Biochemist: The target is single-stranded DNA-binding protein: MRTGFYIVGVLKGYKASTFTNRDTGEVKDKHNIGIQLQDPDGYGGYNTTTQEIKVDERCINEGFKRTIQQHKDKLVMILVYPREWAMDGGRKGITYNFDENSMIQPIDENK

The starting antibody Fv, numbered sequentially along each chain, is: VH: QITLKESGPTLVKPTQTLTLTCTVSGFSLTDDMIHWIRQPPGKALEWLGVIFAKDVKNYNAAFMSRLTITKDNSKNQVVLTMNNMDPVDTATYYCARLPNEDDPSAYWGQGTLVTVSS VL: DIQMTQSPSSLSASVGDRVTITCKASQDIRANLAWYQQKPGKAPKLLIYDADDRATGVPDRFSGSGYGTDFTFTISSLQPEDIATYFCQQSASKSWTFGQGTKLEIK

Structure prediction before any mutation:
Amino acid sequence: MRTGFYIVGVLKGYKASTFTNRDTGEVKDKHNIGIQLQDPDGYGGYNTTTQEIKVDERCINEGFKRTIQQHKDKLVMILVYPREWAMDGGRKGITYNFDENSMIQPIDENK
Amino acid sequence: QITLKESGPTLVKPTQTLTLTCTVSGFSLTDDMIHWIRQPPGKALEWLGVIFAKDVKNYNAAFMSRLTITKDNSKNQVVLTMNNMDPVDTATYYCARLPNEDDPSAYWGQGTLVTVSS
Amino acid sequence: DIQMTQSPSSLSASVGDRVTITCKASQDIRANLAWYQQKPGKAPKLLIYDADDRATGVPDRFSGSGYGTDFTFTISSLQPEDIATYFCQQSASKSWTFGQGTKLEIK
Repeated sequence: MRTGFYIVGVLKGYKASTFTNRDTGEVKDKHNIGIQLQDPDGYGGYNTTTQEIKVDERCINEGFKRTIQQHKDKLVMILVYPREWAMDGGRKGITYNFDENSMIQPIDENK
Repeated sequence: QITLKESGPTLVKPTQTLTLTCTVSGFSLTDDMIHWIRQPPGKALEWLGVIFAKDVKNYNAAFMSRLTITKDNSKNQVVLTMNNMDPVDTATYYCARLPNEDDPSAYWGQGTLVTVSS
Repeated sequence: DIQMTQSPSSLSASVGDRVTITCKASQDIRANLAWYQQKPGKAPKLLIYDADDRATGVPDRFSGSGYGTDFTFTISSLQPEDIATYFCQQSASKSWTFGQGTKLEIK
């Protein structure tokens, strides 16, 4: 198992859309995996959120789509590559990337 | 803090040219795109066009023959020019910075009502 | 141009009700759909992008779903401050288009 950053959660699926490149107007594909996370609510319970993971388009093939379907709604761990970004005016955040070095591993909770 | 503000005349006579200026702050026009959208009173929003960071432009085909969008990066200004105004062009005009690949947030100016009448 | 048709054009509901608005695209736009809220005299506010992603700071009662041509916007429990007109908008093509809007009122 490779070392790195893993997101552990319930795999919700894969979604494709497009965005318009802000420099040139070129329309580009956007590919995301959704993973459901639990955050403590401070009272012994949890809030549920969905984290998006940006997928490199070179990873998108029938094998990838089959892997997503096979593990949908199951607990998984996903190796990701975090990337920070910042914009003028103080807007900033982190994008979690899935690329050719990433992997999705099921977590078997029933043993 | 990102802001956009439209400025220009609020009354224009038929056949005249409308010029509106969108002044932005909190980001650089060399890094982002700016859209123009209008809304006739009580009607749906109409997308007019966009200018991208590298001065590429896309226009709504219905307005293309009389619409020009330009910008001055050093002044943080985007300019909408619309020729041959008609009373049907009466609308609130907005400039907006809409979601991009890095930031899914949307920011709109407050809008400016432009009335076209004799 | 891709046309966006909203249903209904207006509706009236009580506080606490579940409200559903639909939007139909004239051709496949995948997930390239946004939902906006517009209150009188104000600019539109983005609520949902990419069909089902809530914008920052938008309450959990607002949600979106759909893919391709058929999209749904839902308010799970209507609040008094939700009185507004709601618009869908596609960004799949070079020429962006909005739906005609749905005016939401409280009974």

Structural biologist: All the structures and binding effects we discuss are computed predictions, not measurements.

Biochemist: On the binder's heavy chain, H:Asp102 forms a salt bridge with the target's Arg22. H:Asp103 touches target Trp85 and pairs with target Arg91, which H:Tyr107 hydrogen-bonds. Is H:p.Asp102Glu + H:p.Asp103Asn + H:p.Tyr107Phe bad news for binding?

Structural biologist: No, the prediction is neutral, so we keep the start. H:Glu102 retains the bridge and reaches Met87 (unprefixed residues are always the target's). The other two lose their contacts, perhaps offset by new light-chain contacts with Lys15 and Ala16.

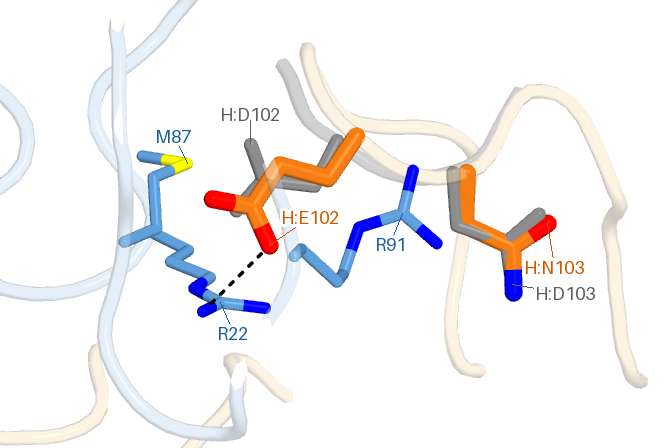
H:p.Asp102Glu + H:p.Asp103Asn near Arg22, Met87 and Arg91, with the old binder overlaid on the new pose (old side chains gray, new orange, target blue). Dashes in these pictures mark polar contacts in a single prediction; the text goes by what most predictions agree on, which may be fewer bonds.

Biochemist: Light-chain L:Asn32 rests against Ser17 and Thr18, hydrogen-bonding Thr18's backbone and side chain, while H:Asp103 pairs with Arg91. Verdict on H:p.Asp103Ser + L:p.Asn32Ile?

Structural biologist: Predicted detrimental, with no reliable pose to inspect. Isoleucine's side chain cannot make those hydrogen bonds, though either replacement could be responsible.

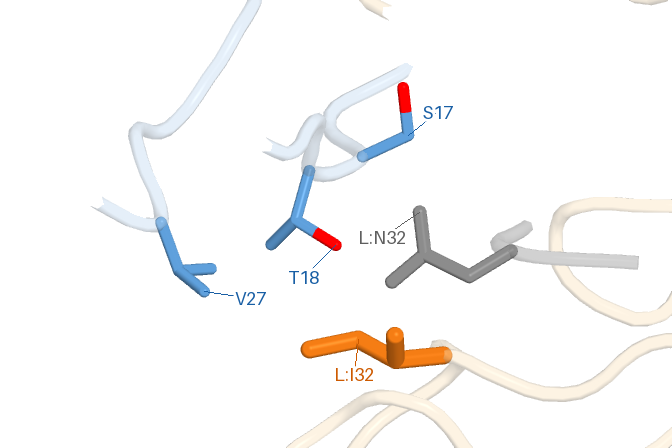
L:p.Asn32Ile with Ser17, Thr18 and Val27.

Biochemist: What is L:p.Asn32Thr alone likely to do at that Thr18 contact?

Structural biologist: Likely enhance binding, making this the best design so far. Threonine keeps both hydrogen bonds with less packing, and neighboring L:Arg30 and L:Ala31 reach Ala16, although H:Tyr107 releases Arg91. A compact polar residue may seat this loop better against the target strand.

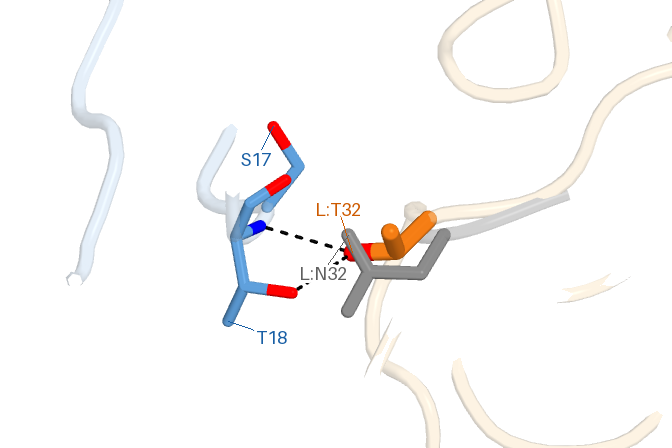
L:p.Asn32Thr beside Ser17 and Thr18.

Biochemist: H:Phe52 lies against Thr20 and Arg22 through Gly25, L:Thr32 bonds to Thr18, and L:Asp53 pairs with Lys15 near Glu52. Does H:p.Phe52Tyr + L:p.Thr32Ile + L:p.Asp53Ser strengthen the hold?

Structural biologist: No, predicted binding gets far weaker, and the pose is uncertain. Isoleucine at L:32 is again a suspect, but it isn't isolated.

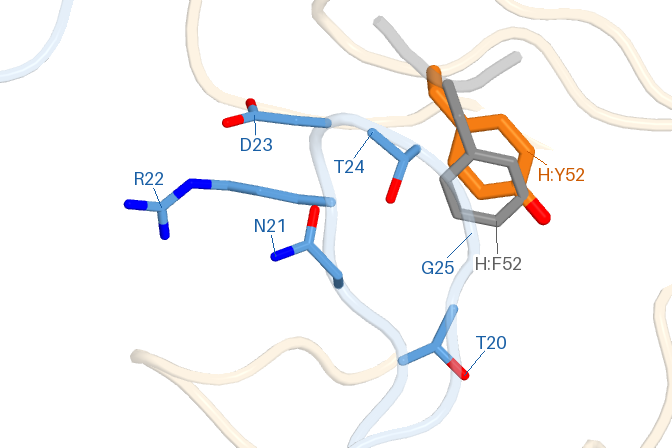
H:p.Phe52Tyr with Thr20 through Gly25.

Biochemist: H:Phe27 has no lasting contact, and L:Ser91 only grazes Thr18 and Thr20. Could H:p.Phe27Leu + L:p.Ser91Ala boost affinity?

Structural biologist: No, it is expected to stay level, so neither is kept. H:Leu27 brushes Arg91 and L:Ala91 still grazes both threonines, suggesting peripheral roles.

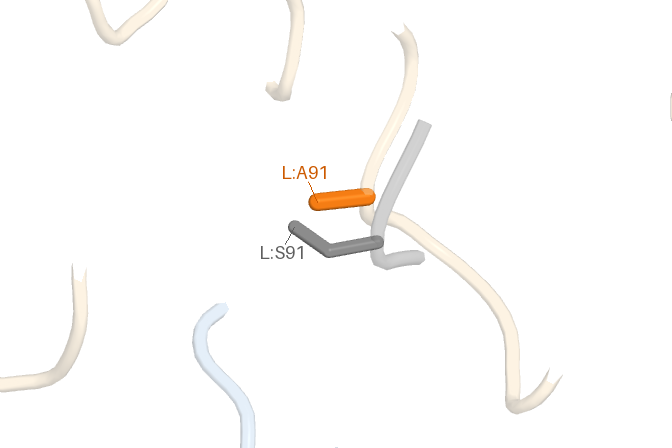
L:p.Ser91Ala, with no target residue near enough to draw.

Biochemist: H:Arg97 sits near the similarly charged Arg91, and L:Asp53 pairs with Lys15 beside acidic Glu52. Does H:p.Arg97Pro + L:p.Asp53Asn spell trouble?

Structural biologist: No, predicted binding rises, and both carry forward. H:Pro97 makes no lasting contact, while L:Asn53 hydrogen-bonds both Lys15 and Glu52. Reduced repulsion may help, though I can't divide the credit.

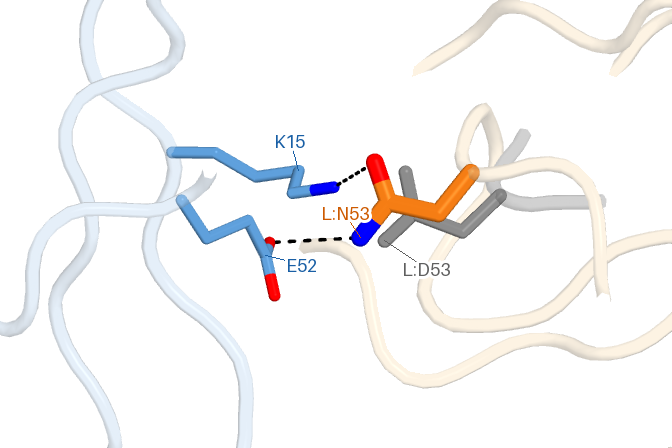
L:p.Asp53Asn with Lys15 and Glu52.

Biochemist: H:Thr30 skims Asp23, L:Arg30 touches Ala16 and pairs with Asp29, and L:Asn53 has those two bonds. Your verdict on H:p.Thr30Ala + L:p.Arg30Lys + L:p.Asn53Asp?

Structural biologist: Neutral in the prediction, so none is kept. H:Ala30 loses touch, L:Lys30 preserves arginine's contacts, and L:Asp53 regains its bridge and its acidic neighbor. Aspartate there is apparently tolerable in this combination.

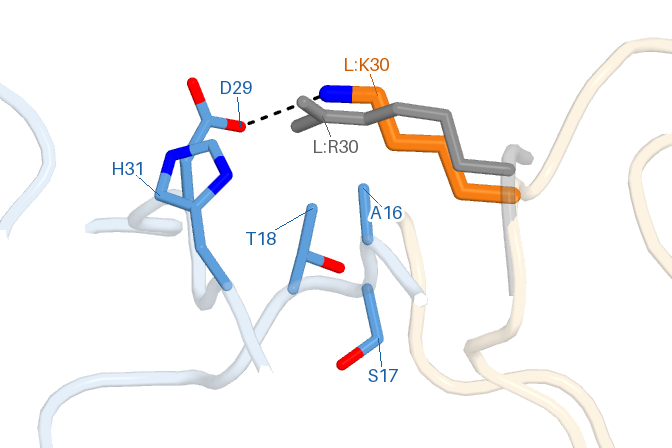
L:p.Arg30Lys near Ala16, Ser17 and Asp29.

Biochemist: H:Met33 leans on Arg22, H:Pro97 has no partner, and H:Asp102 pairs with Arg22 and touches Trp85. What should H:p.Met33Glu + H:p.Pro97Arg + H:p.Asp102Tyr do?

Structural biologist: It is predicted to enhance binding, giving the best design so far. Neither H:Glu33 nor H:Arg97 holds a contact, but H:Tyr102 lies against Trp85 and Met87, a nonpolar patch that plausibly suits a ring. Elsewhere, H:Lys54 gains a bridge to Asp23, H:Asn58 bonds to Gly25 and L:Lys94 meets Glu26, while contacts with Asp88 and Gly89 are lost at H:Phe27 and H:Gly26. The gain belongs to the trio.

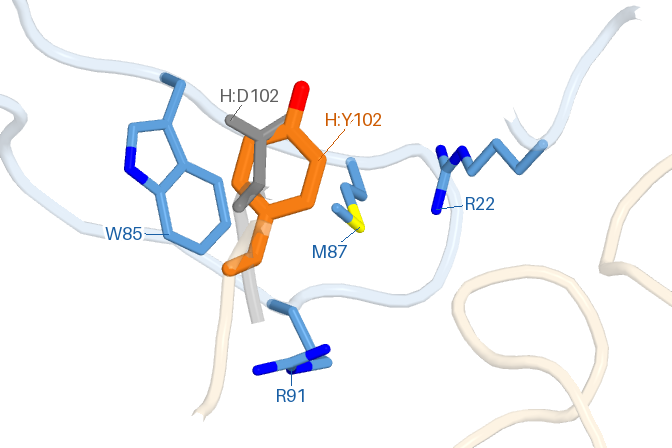
H:p.Asp102Tyr among Arg22, Trp85, Met87 and Arg91.

Biochemist: Now H:Asp32 pairs with Arg91, H:Val56 touches Thr24, and L:Lys94 pairs with Glu26. Does H:p.Asp32Pro + H:p.Val56Leu + L:p.Lys94Thr tighten the grip?

Structural biologist: No, computed binding is far weaker, without a dependable pose. Removing two salt bridges could explain it, as could proline distorting its loop.

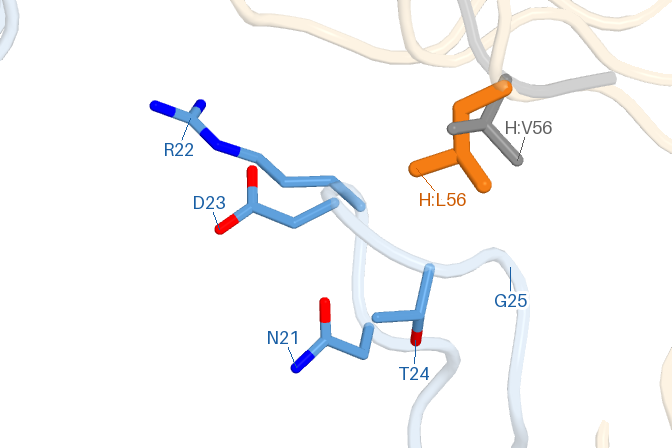
H:p.Val56Leu overlaid on the earlier design's pose, beside Asn21 through Gly25.

Biochemist: H:Tyr102 covers Trp85 and Met87, and L:Asn53 bonds to Lys15 and Glu52. Could H:p.Tyr102Asp + L:p.Asn53Asp raise affinity?

Structural biologist: No, predicted affinity drops sharply. The aspartates recover bridges to Arg22 and Lys15, but the Met87 contact goes and L:Asp53 faces Glu52's charge. Since aspartate at L:53 is tolerated in an earlier combination, I suspect mainly the missing tyrosine.

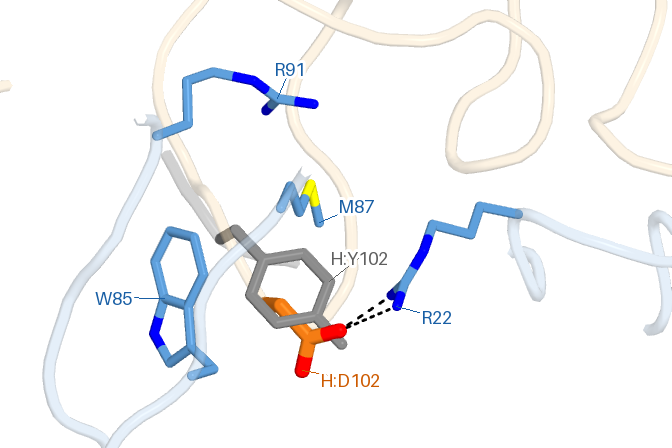
H:p.Tyr102Asp among Arg22, Trp85, Met87 and Arg91.

Biochemist: H:p.Asp32Lys reverses the charge that pairs with Arg91. Is that bad news?

Structural biologist: Yes, modelled binding suffers greatly. Lysine sits near both Arg22 and Arg91, probably turning attraction into repulsion.

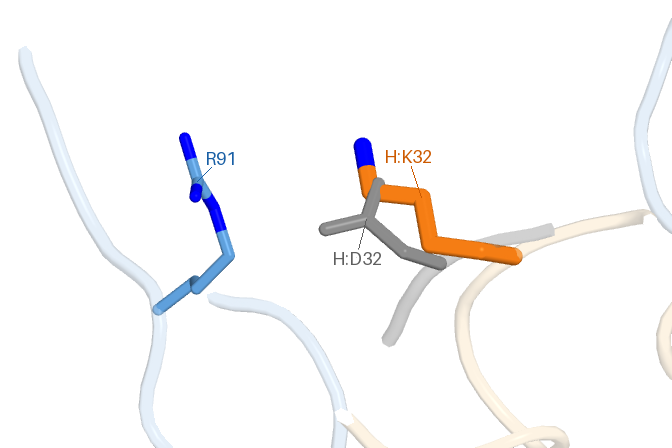
H:p.Asp32Lys beside Arg91.

Biochemist: H:Asn58 hydrogen-bonds Gly25's backbone. Verdict on H:p.Asn58Ser?

Structural biologist: Detrimental, by prediction. Serine seems too short to make that bond, and the salt bridges to Asp23 and Glu26 also disappear.

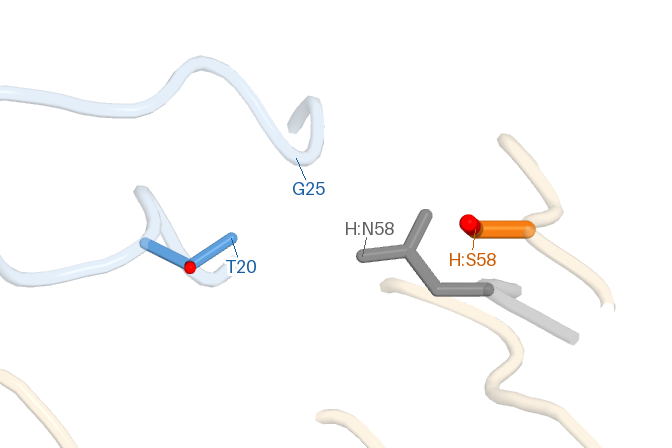
H:p.Asn58Ser with Thr20 and Gly25.

Biochemist: H:Lys54 rests against Asp23 and pairs with its charge. What is H:p.Lys54Val likely to do?

Structural biologist: Likely nothing to binding, so lysine stays. Valine still touches Asp23, suggesting the salt bridge adds little.

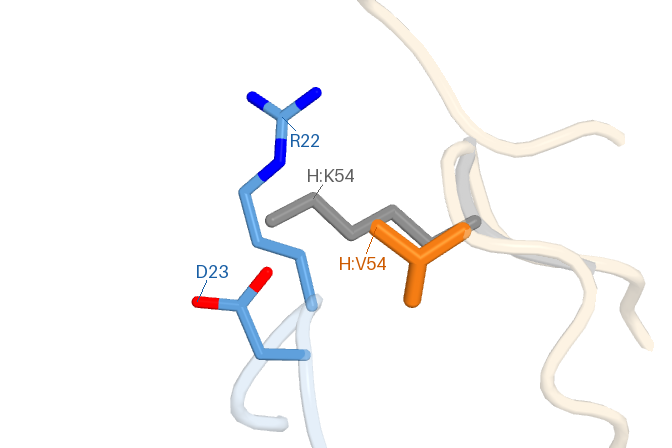
H:p.Lys54Val beside Arg22 and Asp23.

Biochemist: H:Asn58 bonds to Gly25, L:Ala31 touches Lys15 and shares a backbone bond with Ala16, and L:Ser93 skims Thr20 and Val27. Does H:p.Asn58Gln + L:p.Ala31Gly + L:p.Ser93Gly strengthen binding?

Structural biologist: No, it is predicted to weaken. Both hydrogen bonds survive, but L:Gly31 loses Lys15 and L:Gly93 brushes only Val27. The glycines may loosen their loops, though glutamine could also contribute.

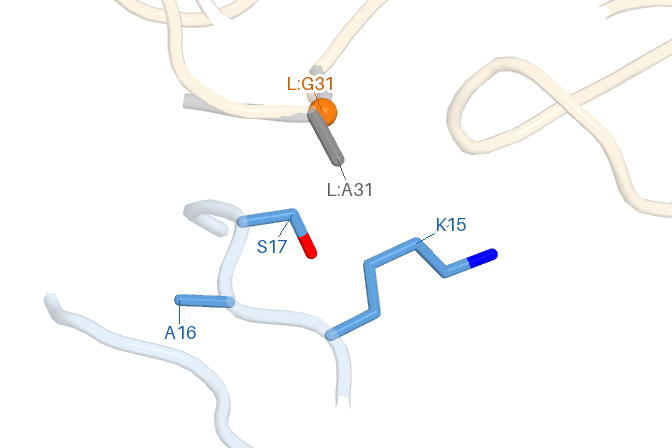
L:p.Ala31Gly with Lys15, Ala16 and Ser17.

Biochemist: H:Asp31 contacts Arg22, Met87 and Gly89. H:Glu101 touches Phe19 and pairs with target Lys54, while L:Asp50 bonds to Lys15 and pairs with Lys30 near Glu52. Could H:p.Asp31Gln + H:p.Glu101Met + L:p.Asp50His boost affinity?

Structural biologist: No, a large reduction is predicted. H:Gln31 keeps only its backbone bond to Arg22, and both salt bridges vanish. New hydrogen bonds from H:Met101's backbone to Lys30 and from L:His50 to Glu52 apparently cannot compensate.

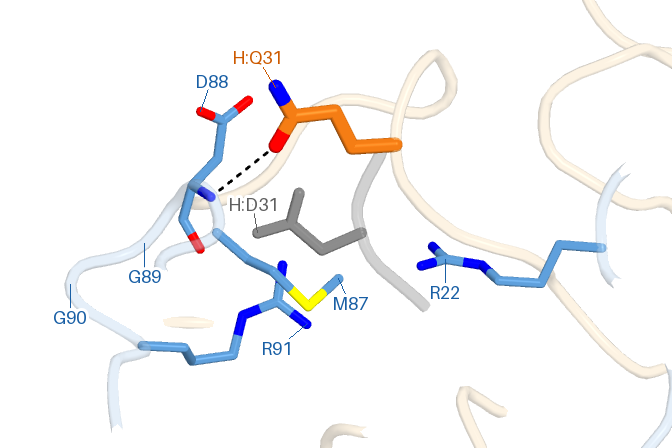
H:p.Asp31Gln with Arg22 and Met87 through Arg91.

Biochemist: H:Glu101 pairs with target Lys54, and H:Asp103 with Arg91. Frankly, does H:p.Glu101Lys + H:p.Asp103Gly hurt?

Structural biologist: No, predicted binding is about the same, and the best design so far stands. H:Lys101 still touches Phe19 despite nearby Lys54, and H:Gly103 hardly reaches Arg91, which gains a bond from H:Tyr102's backbone. These two bridges look dispensable.

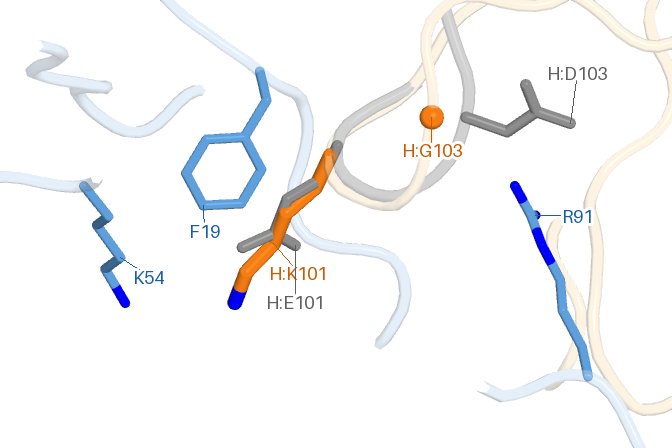
H:p.Glu101Lys + H:p.Asp103Gly with target Phe19, Lys54 and Arg91.

Biochemist: H:Phe52 now rests on Thr20 and Arg22. Verdict on H:p.Phe52Arg?

Structural biologist: Predicted detrimental. Arginine touches Arg22, Asp23 and Gly25 but leaves Thr20, and H:Asn58 loses its Gly25 bond. The ring probably fits this turn better than a flexible, charged chain.

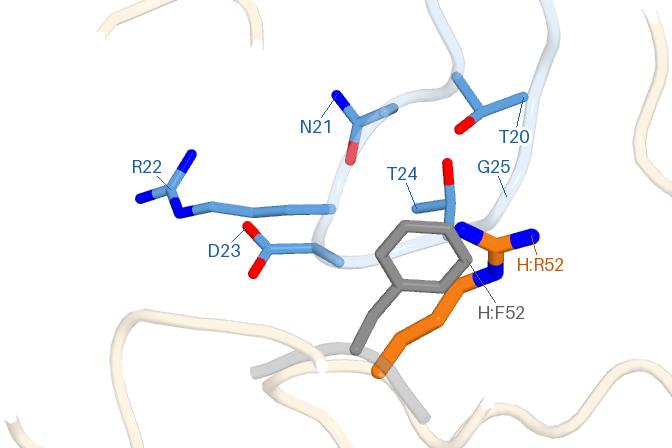
H:p.Phe52Arg with Thr20 through Gly25.

Biochemist: Which design is best overall?

Structural biologist: The one carrying H:p.Met33Glu + H:p.Asp102Tyr + L:p.Asn32Thr + L:p.Asp53Asn, with H:Arg97 restored. It is predicted to bind far better than the start, with a confidently modelled interface: VH: QITLKESGPTLVKPTQTLTLTCTVSGFSLTDDEIHWIRQPPGKALEWLGVIFAKDVKNYNAAFMSRLTITKDNSKNQVVLTMNNMDPVDTATYYCARLPNEYDPSAYWGQGTLVTVSS VL: DIQMTQSPSSLSASVGDRVTITCKASQDIRATLAWYQQKPGKAPKLLIYDADNRATGVPDRFSGSGYGTDFTFTISSLQPEDIATYFCQQSASKSWTFGQGTKLEIK

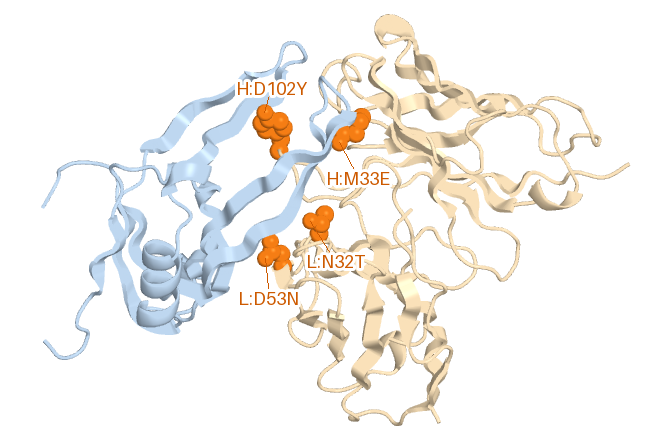
The final complex, with the target pale blue, the binder pale orange and side chains that differ from the start as orange spheres.

Biochemist: So what does this target want from a binder?

Structural biologist: From single replacements, the predictions favor a small hydrogen-bonding threonine at L:32 against Thr18, an acid at H:32 facing Arg91, phenylalanine at H:52 against Thr20 and Arg22, and asparagine at H:58 reaching Gly25.

Less directly, combinations favor an aromatic at H:102 on Trp85 and Met87, and perhaps a neutral amide at L:53 between Lys15 and Glu52. They also support keeping H:Asp31, L:Asp50 and L:Lys94, whereas the salt bridges at H:54, H:101 and H:103 appear negotiable.

The predictions argue against positive side chains at H:32 or H:52 and against shortening H:58. Isoleucine at L:32, proline at H:32 and glycines at L:31 and L:93 also look risky, though each appears only alongside other replacements.